Researcher: The target is a SarA/Rot family transcriptional regulator from Staphylococcus pseudintermedius, perhaps only one domain of it, and the binder is an antibody Fv.
Target sequence: MYTEIKKKYSLTYEELFILTFILEHQQETYNVKDIIRSSKFKPYYITKAMQKLKDFGFLTKKRNEQDERTVIIEVSKEQYEKIASLFNEIETLL
Starting VH and VL, each numbered sequentially: VH: EVQLVESGGGLVQPGGSLRLSCAASGFTFAYFSMSWVRQAPGKGPEWVANINQGSTKTHYVDSVKGRFTISRDNAKNSLYLQMNSLRAEDTAVYYCARGFLFFALFRYWGQGTLVTVSS VL: DIQMTQSPSSLSASVGDRVTVTCRASEFIGNFHNWYQQKPGKAPKVLIYAASYLKSGVPSRFSGSGSGTDFTLTISSLQPEDFATYYCQQSYRRPLTFGQGTKLEIK

Backbone model:
């Protein structure tokens, strides 16, 4: 099942977890460190996943001008709908 | 803040029908698939049915196929389970649950509604 | 269907004890495995997802381990509020299935 989803969507477990975290919290912005803390995944995996999700158009990354060590992401209404549609499709395959 | 409230349970004879409802609040209901999970007395939970966000796919455990129908109304933030041809083995507390089937995380459950099927 | 078998079915323990509950899947399920706690009259509550990740707000005395077919829930120092029934559940494929439960009782 995970293999089929990875093959069809090119998304890893960590990338899917990040998307579910976002969809459940419904915020316009997120601090990436909060996502890392919630997931208990190694920061490297979350950072790699965030870049890929940005490249796929699910979110936008923004540097925190006040603290360069923190990464802020933004999720628009259109991006929320894209994420929800993705999970609708994935759950159809399940 | 997330709340799921089931209703519609009761006592019914074998062969009878009931319709369960679940009122959802505190989240964007249309973004999530929804499930019914039941738990017979003294037993573990049993996943019963799932409906995707747009109501284009439904899934059922084999024991209820053809007898139960899951549906939802996103404008009313409501989930339903129509139960027909009820049997004694359908006796259980029925829970409305929110989660992603990929992770199978039923993070939010209602309080449950009791369905008793007895002569 | 994937059958989930828990062991033991019941367990008596004292406050402060280390407790271990096991769960075996009838097929390979990777890390698509969750643990739930249920108290009488209440719905189940997620403790651990993806075999080993604590849900936010769950005390650190709870831990999960395992992959493939064999999974373990451990409570490192049992507290009075931990007396409950524990269920494992697979999320690998439909139908989603739960174990029959392990009832943890005060000794």
């Amino acid at each position: 099942m995970y293999t089929e989803i990875k093959k069809k969507y090119s998304l890893t477990y960590e990338e899917l977890f990040i998307l579910t975290f976002i969809l459940e919290h419904q915020q316009e912005t997120y601090n990436v460190k909060d996502i890392i803390r919630s997931s208990k995944f190694k920061p490297y995996y979350i950072t790699k996943a965030m870049q890929k999700l940005k490249d796929f158009g699910f979110l936008t990354k923004k540097r925190n001008e006040q603290d360069e060590r923190t990464v802020i992401i933004e999720v628009s209404k259109e991006q929320y709908e894209k994420i929800a549609s993705l999970f609708n499709e994935i759950e159809t395959l399940l | 803040e997330v709340q799921l409230v089931e209703s519609g349970g009761g006592l019914v004879q074998p062969g009878g029908s009931l319709r369960l409802s679940c009122a959802a609040s505190g989240f964007t209901f249309a973004y999530f698939s929804m499930s019914w999970v039941r738990q017979a007395p003294g037993k573990g939970p049993e996943w019963v049915a799932n409906i995707n966000q747009g109501s284009t796919k439904t899934h059922y455990v084999d024991s209820v196929k053809g007898r139960f129908t899951i549906s939802r109304d996103n404008a009313k933030n409501s989930l339903y389970l129509q139960m027909n041809s009820l049997r004694a083995e359908d006796t259980a507390v029925y829970y409305c649950a929110r989660g992603f089937l990929f992770f199978a995380l039923f993070r939010y459950w209602g309080q449950g509604t009791l369905v008793t099927v007895s002569s | 269907d994937i059958q989930m078998t828990q062991s033991p079915s019941s367990l008596s323990a004292s406050v402060g004890d280390r407790v271990t509950v096991t769960c075996r899947a009838s097929e390979f399920i990777g890390n698509f495995h969750n643990w739930y706690q249920q108290k009488p009259g209440k719905a189940p509550k997620v403790l651990i997802y993806a075999a080993s990740y604590l849900k936010s707000g769950v005390p650190s005395r709870f831990s999960g381990s395992g992959s493939g077919t064999d999974f373990t829930l451990t409570i490192s120092s049992l507290q009075p509020e931990d007396f409950a029934t524990y269920y494992c559940q697979q999320s690998y494929r439909r139908p989603l299935t739960f174990g029959q439960g392990t009832k943890l009782e005060i000794k």
All structures and outcomes here are computed: the binding calls reflect how good an interface is predicted to be, and no experiment backs them. The first variant combines VH Lys57Leu, VH Arg107Ala and VL Tyr53Leu. How does it compare with the start?

Modeller: It is predicted to be tolerated, about level with the start, which stays the best design so far. In CDR-H2, Lys57 packs against target Thr92, and Leu57 reaches target Glu91 as well. In CDR-H3, Arg107 loses its salt bridge to target Glu24 on becoming alanine. In CDR-L2, Tyr53 rests on target Lys40 and Phe41, while Leu53 rests on Phe17 and Lys40. New polar contacts to Glu91 from VH Asn50 and VL Arg94 may offset the lost charge pair.

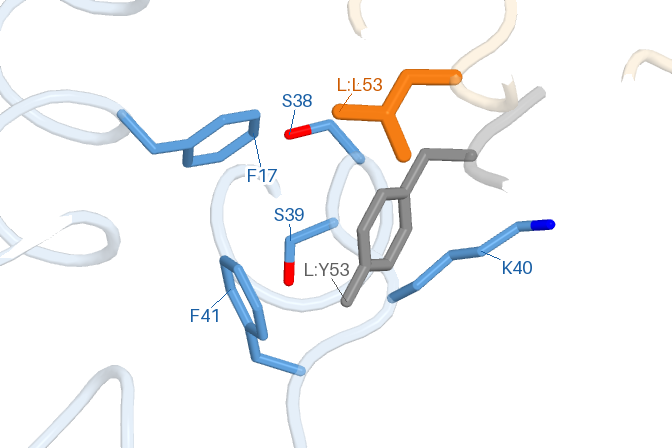
VL Tyr53Leu near target Phe17, Lys40 and Phe41, with the old side chain gray, the new one orange and the target's residues blue. These views use one predicted model apiece and draw its polar contacts as dashes; the text counts only contacts that most of the models share.

Researcher: From the same start, what about VH Tyr31Ala, VL Tyr53Ile and VL Ser91Asp?

Modeller: This variant is less likely to bind, by the model, so none of it is kept. The model can't place it reliably, leaving only the old contacts to reason from. Tyr31, in CDR-H1, covers target Leu23, Gln26, Tyr80 and Ala84; alanine is too small to cover as much, a plausible cause. Ser91, in CDR-L3, only grazes target Met1. The three edits can't be separated.

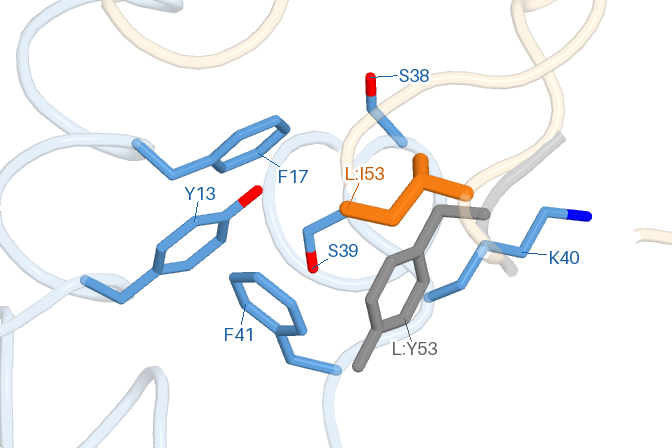
VL Tyr53Ile, laid onto the earlier design's pose, near target Phe17, Lys40 and Phe41.

Researcher: And VH Tyr31Gly with VH Phe100Leu and VL Tyr53Met?

Modeller: It is expected to reduce affinity greatly, and the start still stands. Again there is no dependable placement. Glycine strips Tyr31 of its whole side chain, and leucine replaces the ring of Phe100, a CDR-H3 residue set against target Thr20, Leu23 and Phe87. Losing aromatic surface at two nonpolar contacts probably hurts, though the share of each edit is unknown.

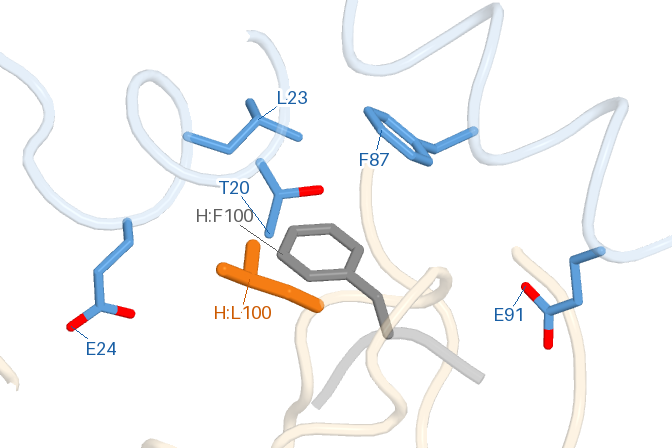
VH Phe100Leu near target Thr20, Leu23 and Phe87.

Researcher: Next, VH Asn52Lys, VH Phe103Ile and VL Tyr92Arg.

Modeller: Predicted to be strongly damaging, so the best design so far is unchanged. In the start, Asn52 of CDR-H2 hydrogen-bonds to target Asn88, Phe103 of CDR-H3 packs among target Tyr13, Leu16, Phe17 and Thr20, and Tyr92 of CDR-L3 lightly touches target Met1. The variant has no trustworthy pose. Isoleucine lacks the ring that Phe103 offers its largely nonpolar surroundings, which may contribute, as may the two added positive charges.

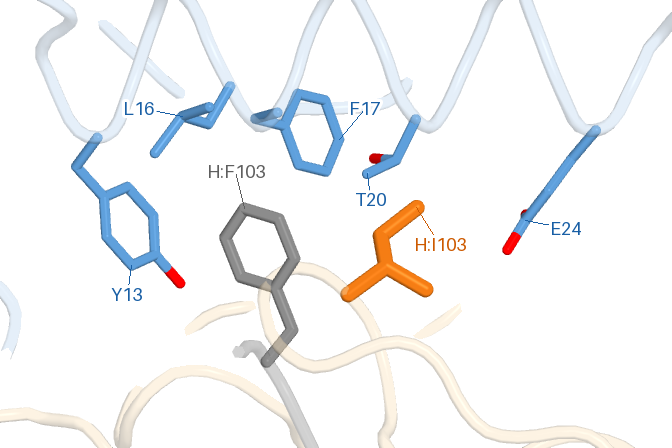
VH Phe103Ile, laid onto the earlier design's pose, near target Tyr13, Leu16, Phe17 and Thr20.

Researcher: What do VH Gln53Arg and VH Leu101Pro do together?

Modeller: They are predicted to be advantageous, and both carry forward in a new best design so far. In CDR-H2, Gln53 only packs on target Asn88; Arg53 keeps that contact, forms a salt bridge with target Glu81, hydrogen-bonds to Ser85 and packs on Ala84. In CDR-H3, Leu101 gives up a backbone hydrogen bond to target Glu91 and its packing on Leu94, while Pro101 packs on Phe87 and Glu91. The new charge pair is a likely source of the gain, but the pair of edits was tested only together.

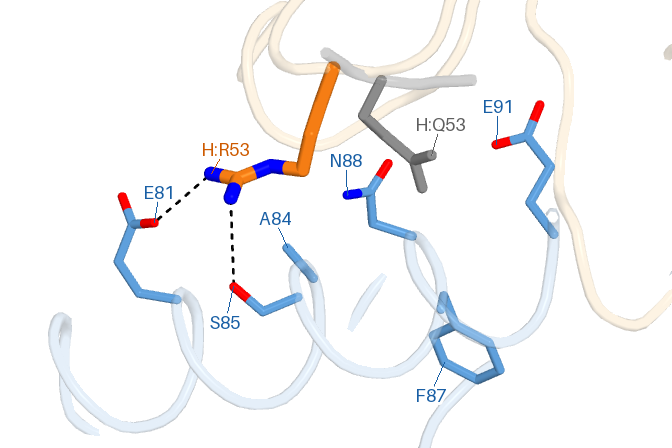
VH Gln53Arg near target Glu81, Ala84, Ser85 and Asn88.

Researcher: On that design, VH Arg107Lys alone?

Modeller: No real change is predicted, so Arg107 stays. Both side chains pack on target Glu24 and form a salt bridge with it. Keeping the positive charge probably explains the near-equal result.

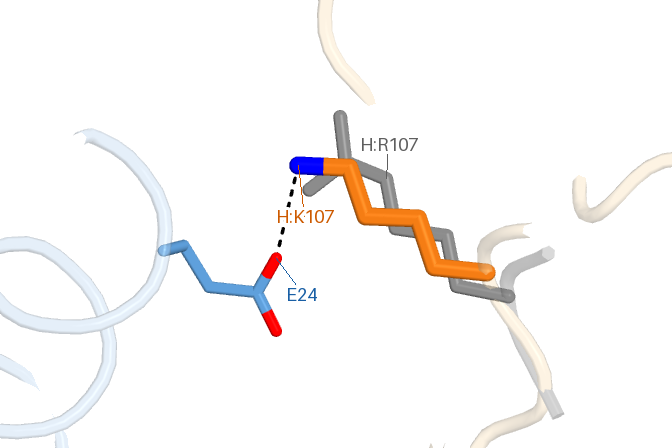
VH Arg107Lys beside target Glu24.

Researcher: Then VL Asn31Trp with VL Tyr53Gln?

Modeller: The variant is less likely to bind, by the model, and is dropped. Asn31, in CDR-L1, hydrogen-bonds to target Tyr13; Trp31 trades that bond for packing on Tyr2 and Tyr13. Tyr53 now packs on target Phe17 and Lys40, but Gln53 merely brushes Ser39 and Lys40. The polar glutamine seems a poor replacement beside Phe17, though the tryptophan may share the blame.

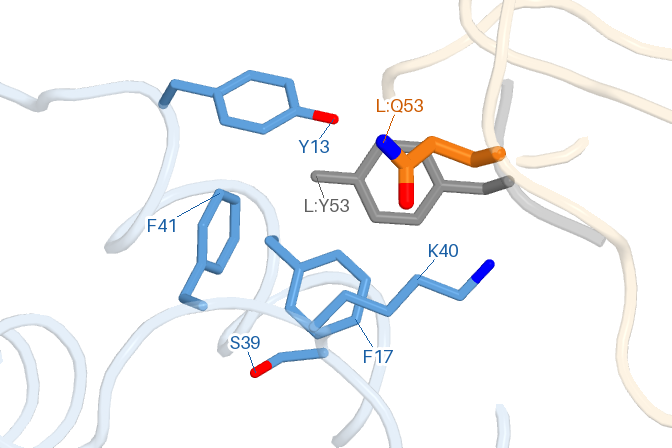
VL Tyr53Gln near target Phe17, Ser39 and Lys40.

Researcher: How about VH Asn52Ser, VH Phe100Asn and VL Tyr92Phe?

Modeller: Tolerated, by prediction, with no gain to carry forward. Ser52 loses the hydrogen bond to target Asn88 and barely reaches it. Phe100 packs on target Thr20 and Glu24 in this design, and Asn100 keeps only Thr20. Phe92 has light contact with target Met1 and Leu94, where Tyr92 packed on Met1. The contacts look thinner, so they don't explain why the variant holds level.

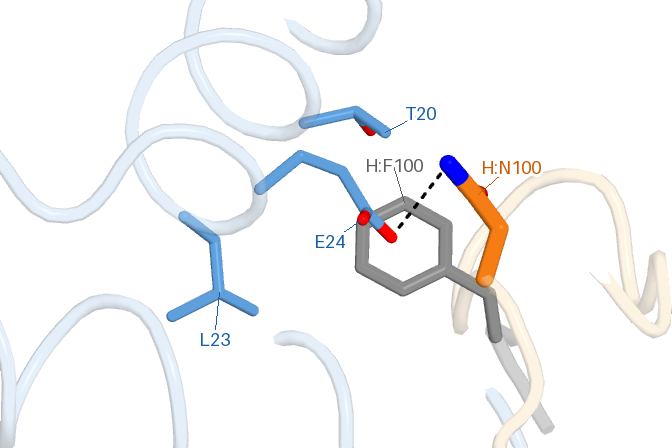
VH Phe100Asn near target Thr20 and Glu24.

Researcher: And VH Arg98Pro, VL Tyr53Ser and VL Arg94Glu?

Modeller: A large drop in affinity is expected, and the best design so far remains. Arg98, in CDR-H3, holds a salt bridge with target Glu24 that proline can't make. Ser53 is much smaller than the tyrosine packed on target Phe17 and Lys40. In CDR-L3, the Arg94 side chain hydrogen-bonds to the backbone of target Glu91, and glutamate puts a negative charge near that acidic residue. Any of these could contribute; with no reliable pose, they can't be ranked.

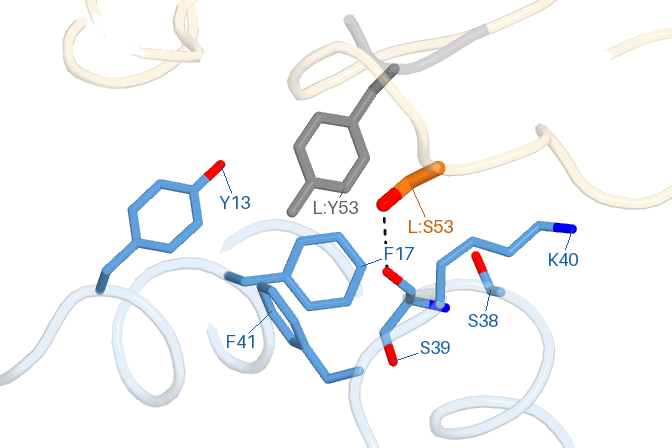
VL Tyr53Ser near target Phe17, Lys40 and Phe41.

Researcher: VL Asn31Tyr by itself?

Modeller: Predicted to be damaging, and here the single edit is responsible. Asn31 stays, with its hydrogen bond to target Tyr13; Tyr31 makes no lasting contact with the target. The larger ring probably doesn't settle well at this spot.

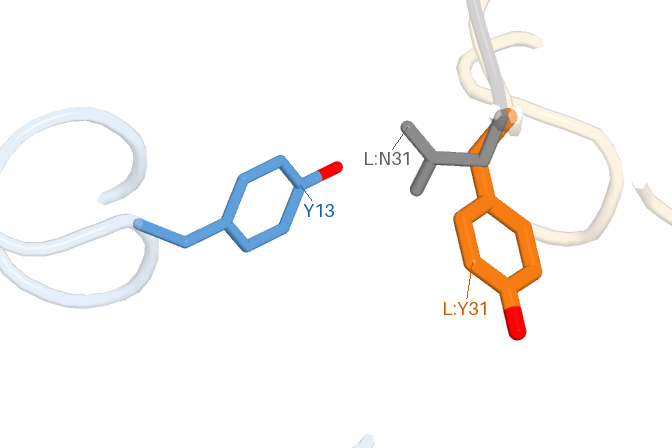
VL Asn31Tyr near target Tyr13.

Researcher: What of VH Tyr108Ser and VL Arg93Ser?

Modeller: This variant is expected to reduce affinity, so neither edit is kept. Tyr108, in CDR-H3, only grazes target Glu24, and Arg93, in CDR-L3, only grazes Leu94; both serines lose even that. Elsewhere, VH Thr28 loses a backbone hydrogen bond to target Gln26, while some packing is gained near Tyr2, Phe17 and Phe41. Such small, mixed shifts don't clearly account for the result.

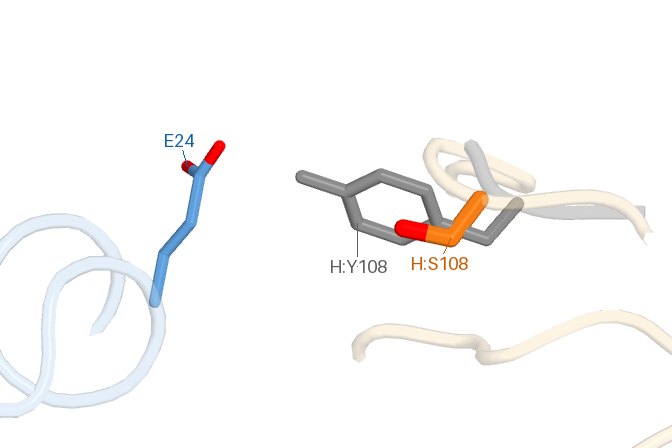
VH Tyr108Ser near target Glu24.

Researcher: VH Pro101Arg, alone?

Modeller: Far less likely to bind, by the model, so Pro101 remains. The proline packs on target Phe87 and Glu91, and the arginine variant has no dependable pose. A long, charged side chain probably fits poorly beside Phe87, even with acidic Glu91 close by.

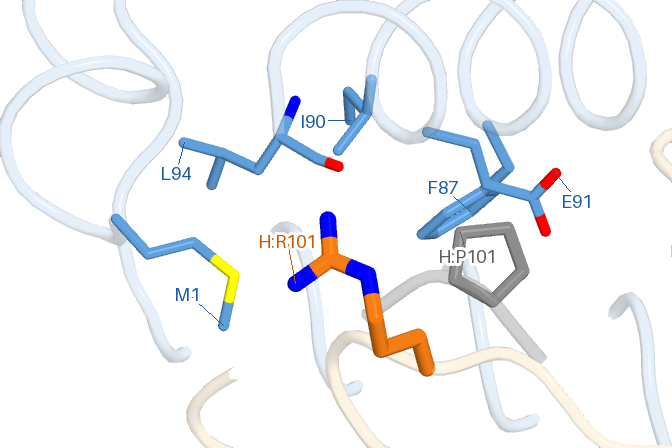
VH Pro101Arg near target Phe87, Glu91 and Leu94.

Researcher: VL Arg94Phe, also alone?

Modeller: This edit is predicted to be advantageous and gives a new best design so far, now carrying Phe94. Arg94's hydrogen bonds to target Glu91 and Leu94 go, but packing on Leu94 stays. VH Phe100 also moves from target Thr20 onto Glu91 and Leu94, and VH Phe103 gains packing on Leu16. A nonpolar ring likely suits Leu94 better than a charged chain does.

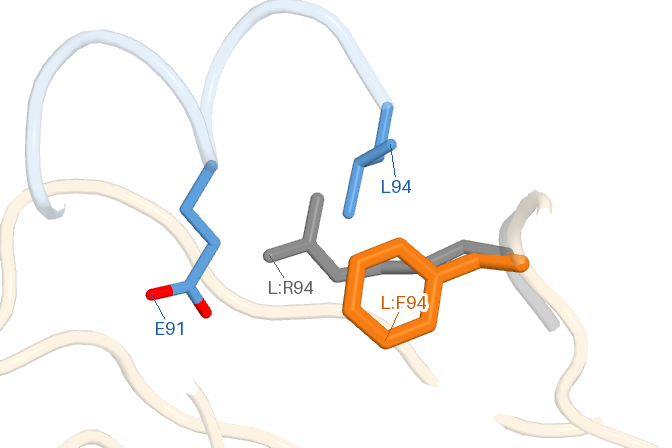
VL Arg94Phe near target Glu91 and Leu94.

Researcher: With Phe94 in place, VH Phe100Leu?

Modeller: It is expected to reduce affinity, so Phe100 stays. The phenylalanine packs on target Glu91 and Leu94; Leu100 sits against Leu23 and Glu24 instead. VH Pro101 also loses its packing on Leu23, and VH Tyr108 its hydrogen bond to Glu24. The smaller, non-aromatic side chain probably can't hold the contact with Leu94.

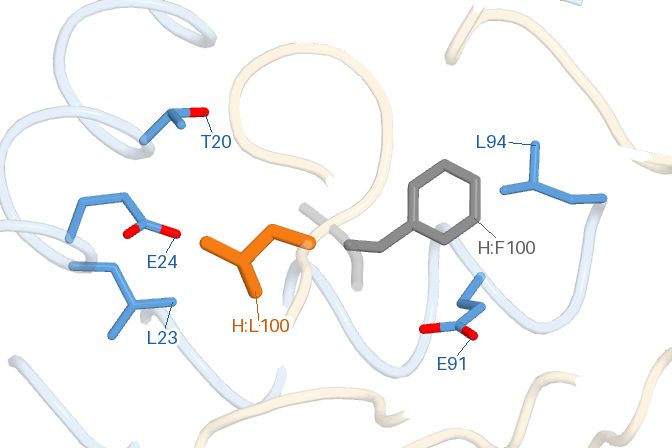
VH Phe100Leu near target Leu23, Glu24, Glu91 and Leu94.

Researcher: Now VH Thr28Ile, VH Asn50Gln and VH Tyr108His.

Modeller: Predicted to be severely damaging; all three are set aside. In CDR-H1, Thr28 hydrogen-bonds to target Gln26, and Ile28, which has no polar group in its side chain, barely touches it. Gln50, in CDR-H2, keeps the hydrogen bond to target Glu91, and His108 keeps the one to Glu24. VH Phe100 also leaves Glu91 and Leu94 for Thr20 and Glu24. The lost contacts fit the direction, but hardly explain so large a fall.

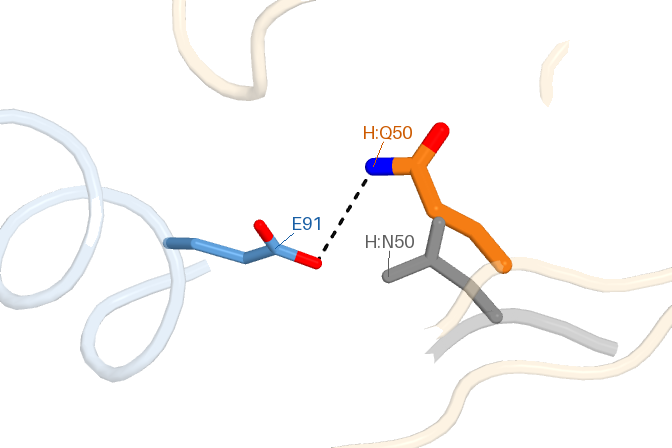
VH Asn50Gln near target Glu91.

Researcher: VH Arg107Lys again, this time with VL Asn31Ile and VL Ser52Asp?

Modeller: The trio is more likely to bind, by the model, and all three edits enter the new best design so far. Lys107 keeps the salt bridge to target Glu24. Ile31 packs on target Tyr13, as Asn31 does in this design. In CDR-L2, Asp52 keeps the backbone hydrogen bond to target Lys40. VH Phe32 and Ala104 gain packing on Glu24, though VH Tyr108 loses its hydrogen bond there. A negative charge near Lys40 may help, but no single edit can be credited.

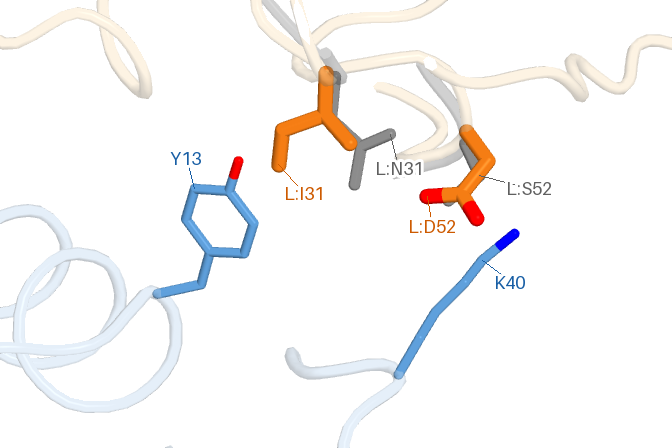
VL Asn31Ile and VL Ser52Asp near target Tyr13 and Lys40.

Researcher: And VL Tyr53Ile on this design?

Modeller: Predicted to be neutral, so Tyr53 stays. Tyrosine packs on target Phe17 and Phe41, isoleucine on Phe17 and Lys40. The backbone hydrogen bond from VL Asp52 to Lys40 disappears, while VH Phe102 gains packing on Met1, Ile5 and Ile90. Keeping a nonpolar contact with Phe17 may be enough here.

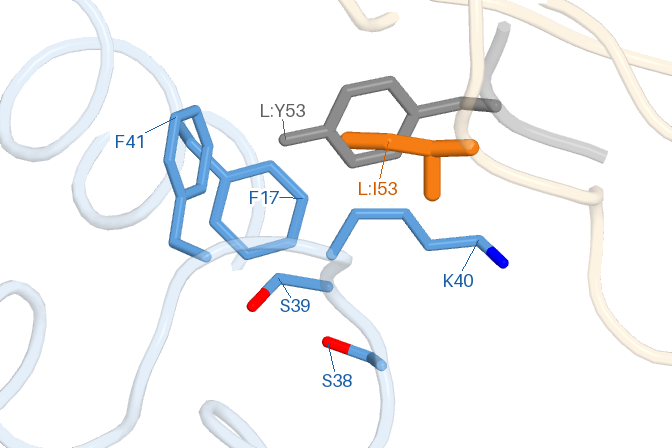
VL Tyr53Ile near target Phe17, Lys40 and Phe41.

Researcher: Which design is the overall best?

Modeller: The one with VH Gln53Arg, Leu101Pro and Arg107Lys plus VL Asn31Ile, Ser52Asp and Arg94Phe. It is predicted to be far more likely to bind than the start.
Final VH and VL: VH: EVQLVESGGGLVQPGGSLRLSCAASGFTFAYFSMSWVRQAPGKGPEWVANINRGSTKTHYVDSVKGRFTISRDNAKNSLYLQMNSLRAEDTAVYYCARGFPFFALFKYWGQGTLVTVSS VL: DIQMTQSPSSLSASVGDRVTVTCRASEFIGIFHNWYQQKPGKAPKVLIYAADYLKSGVPSRFSGSGSGTDFTLTISSLQPEDFATYYCQQSYRFPLTFGQGTKLEIK

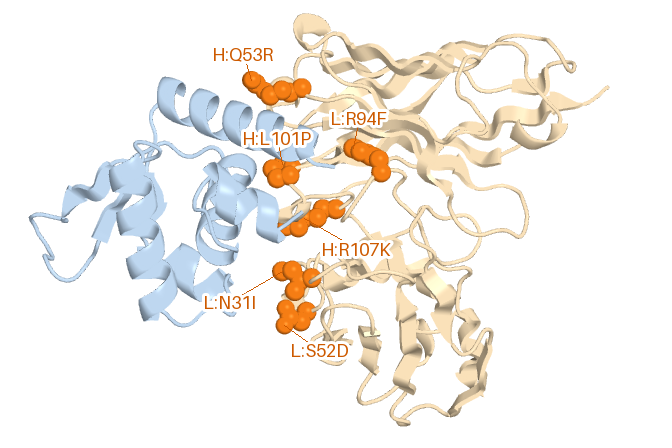
The whole final complex, with the target pale blue, the binder pale orange and the side chains changed from the start shown as orange spheres.

Researcher: What does this target want from a binder?

Modeller: The predictions favor nonpolar packing framed by matched charges. VH Phe100 and VL Phe94 pack by target Leu94. Phenylalanine is favored at VL 94, while the need for it at VH 100 depends on context: leucine hurts in the later design, yet asparagine was tolerated earlier within a group of edits. VH 101 favors compact proline over arginine.

For charge, VH Arg53 pairs with target Glu81, and VH Arg98 and Lys107 with Glu24. Arginine and lysine are interchangeable at 107 in the one direct test, and even alanine was tolerated there in a group, so that charge may not be essential.

On VL, position 31 disfavors tyrosine, while isoleucine appears in a winning group. Position 53 accepts tyrosine or isoleucine; glutamine and serine appear only in losing groups. Keeping VH Tyr31 and Phe103 looks prudent, though their replacements were never tested alone. Avoid shrinking several aromatic contacts at once, or putting a long charged chain beside Phe87.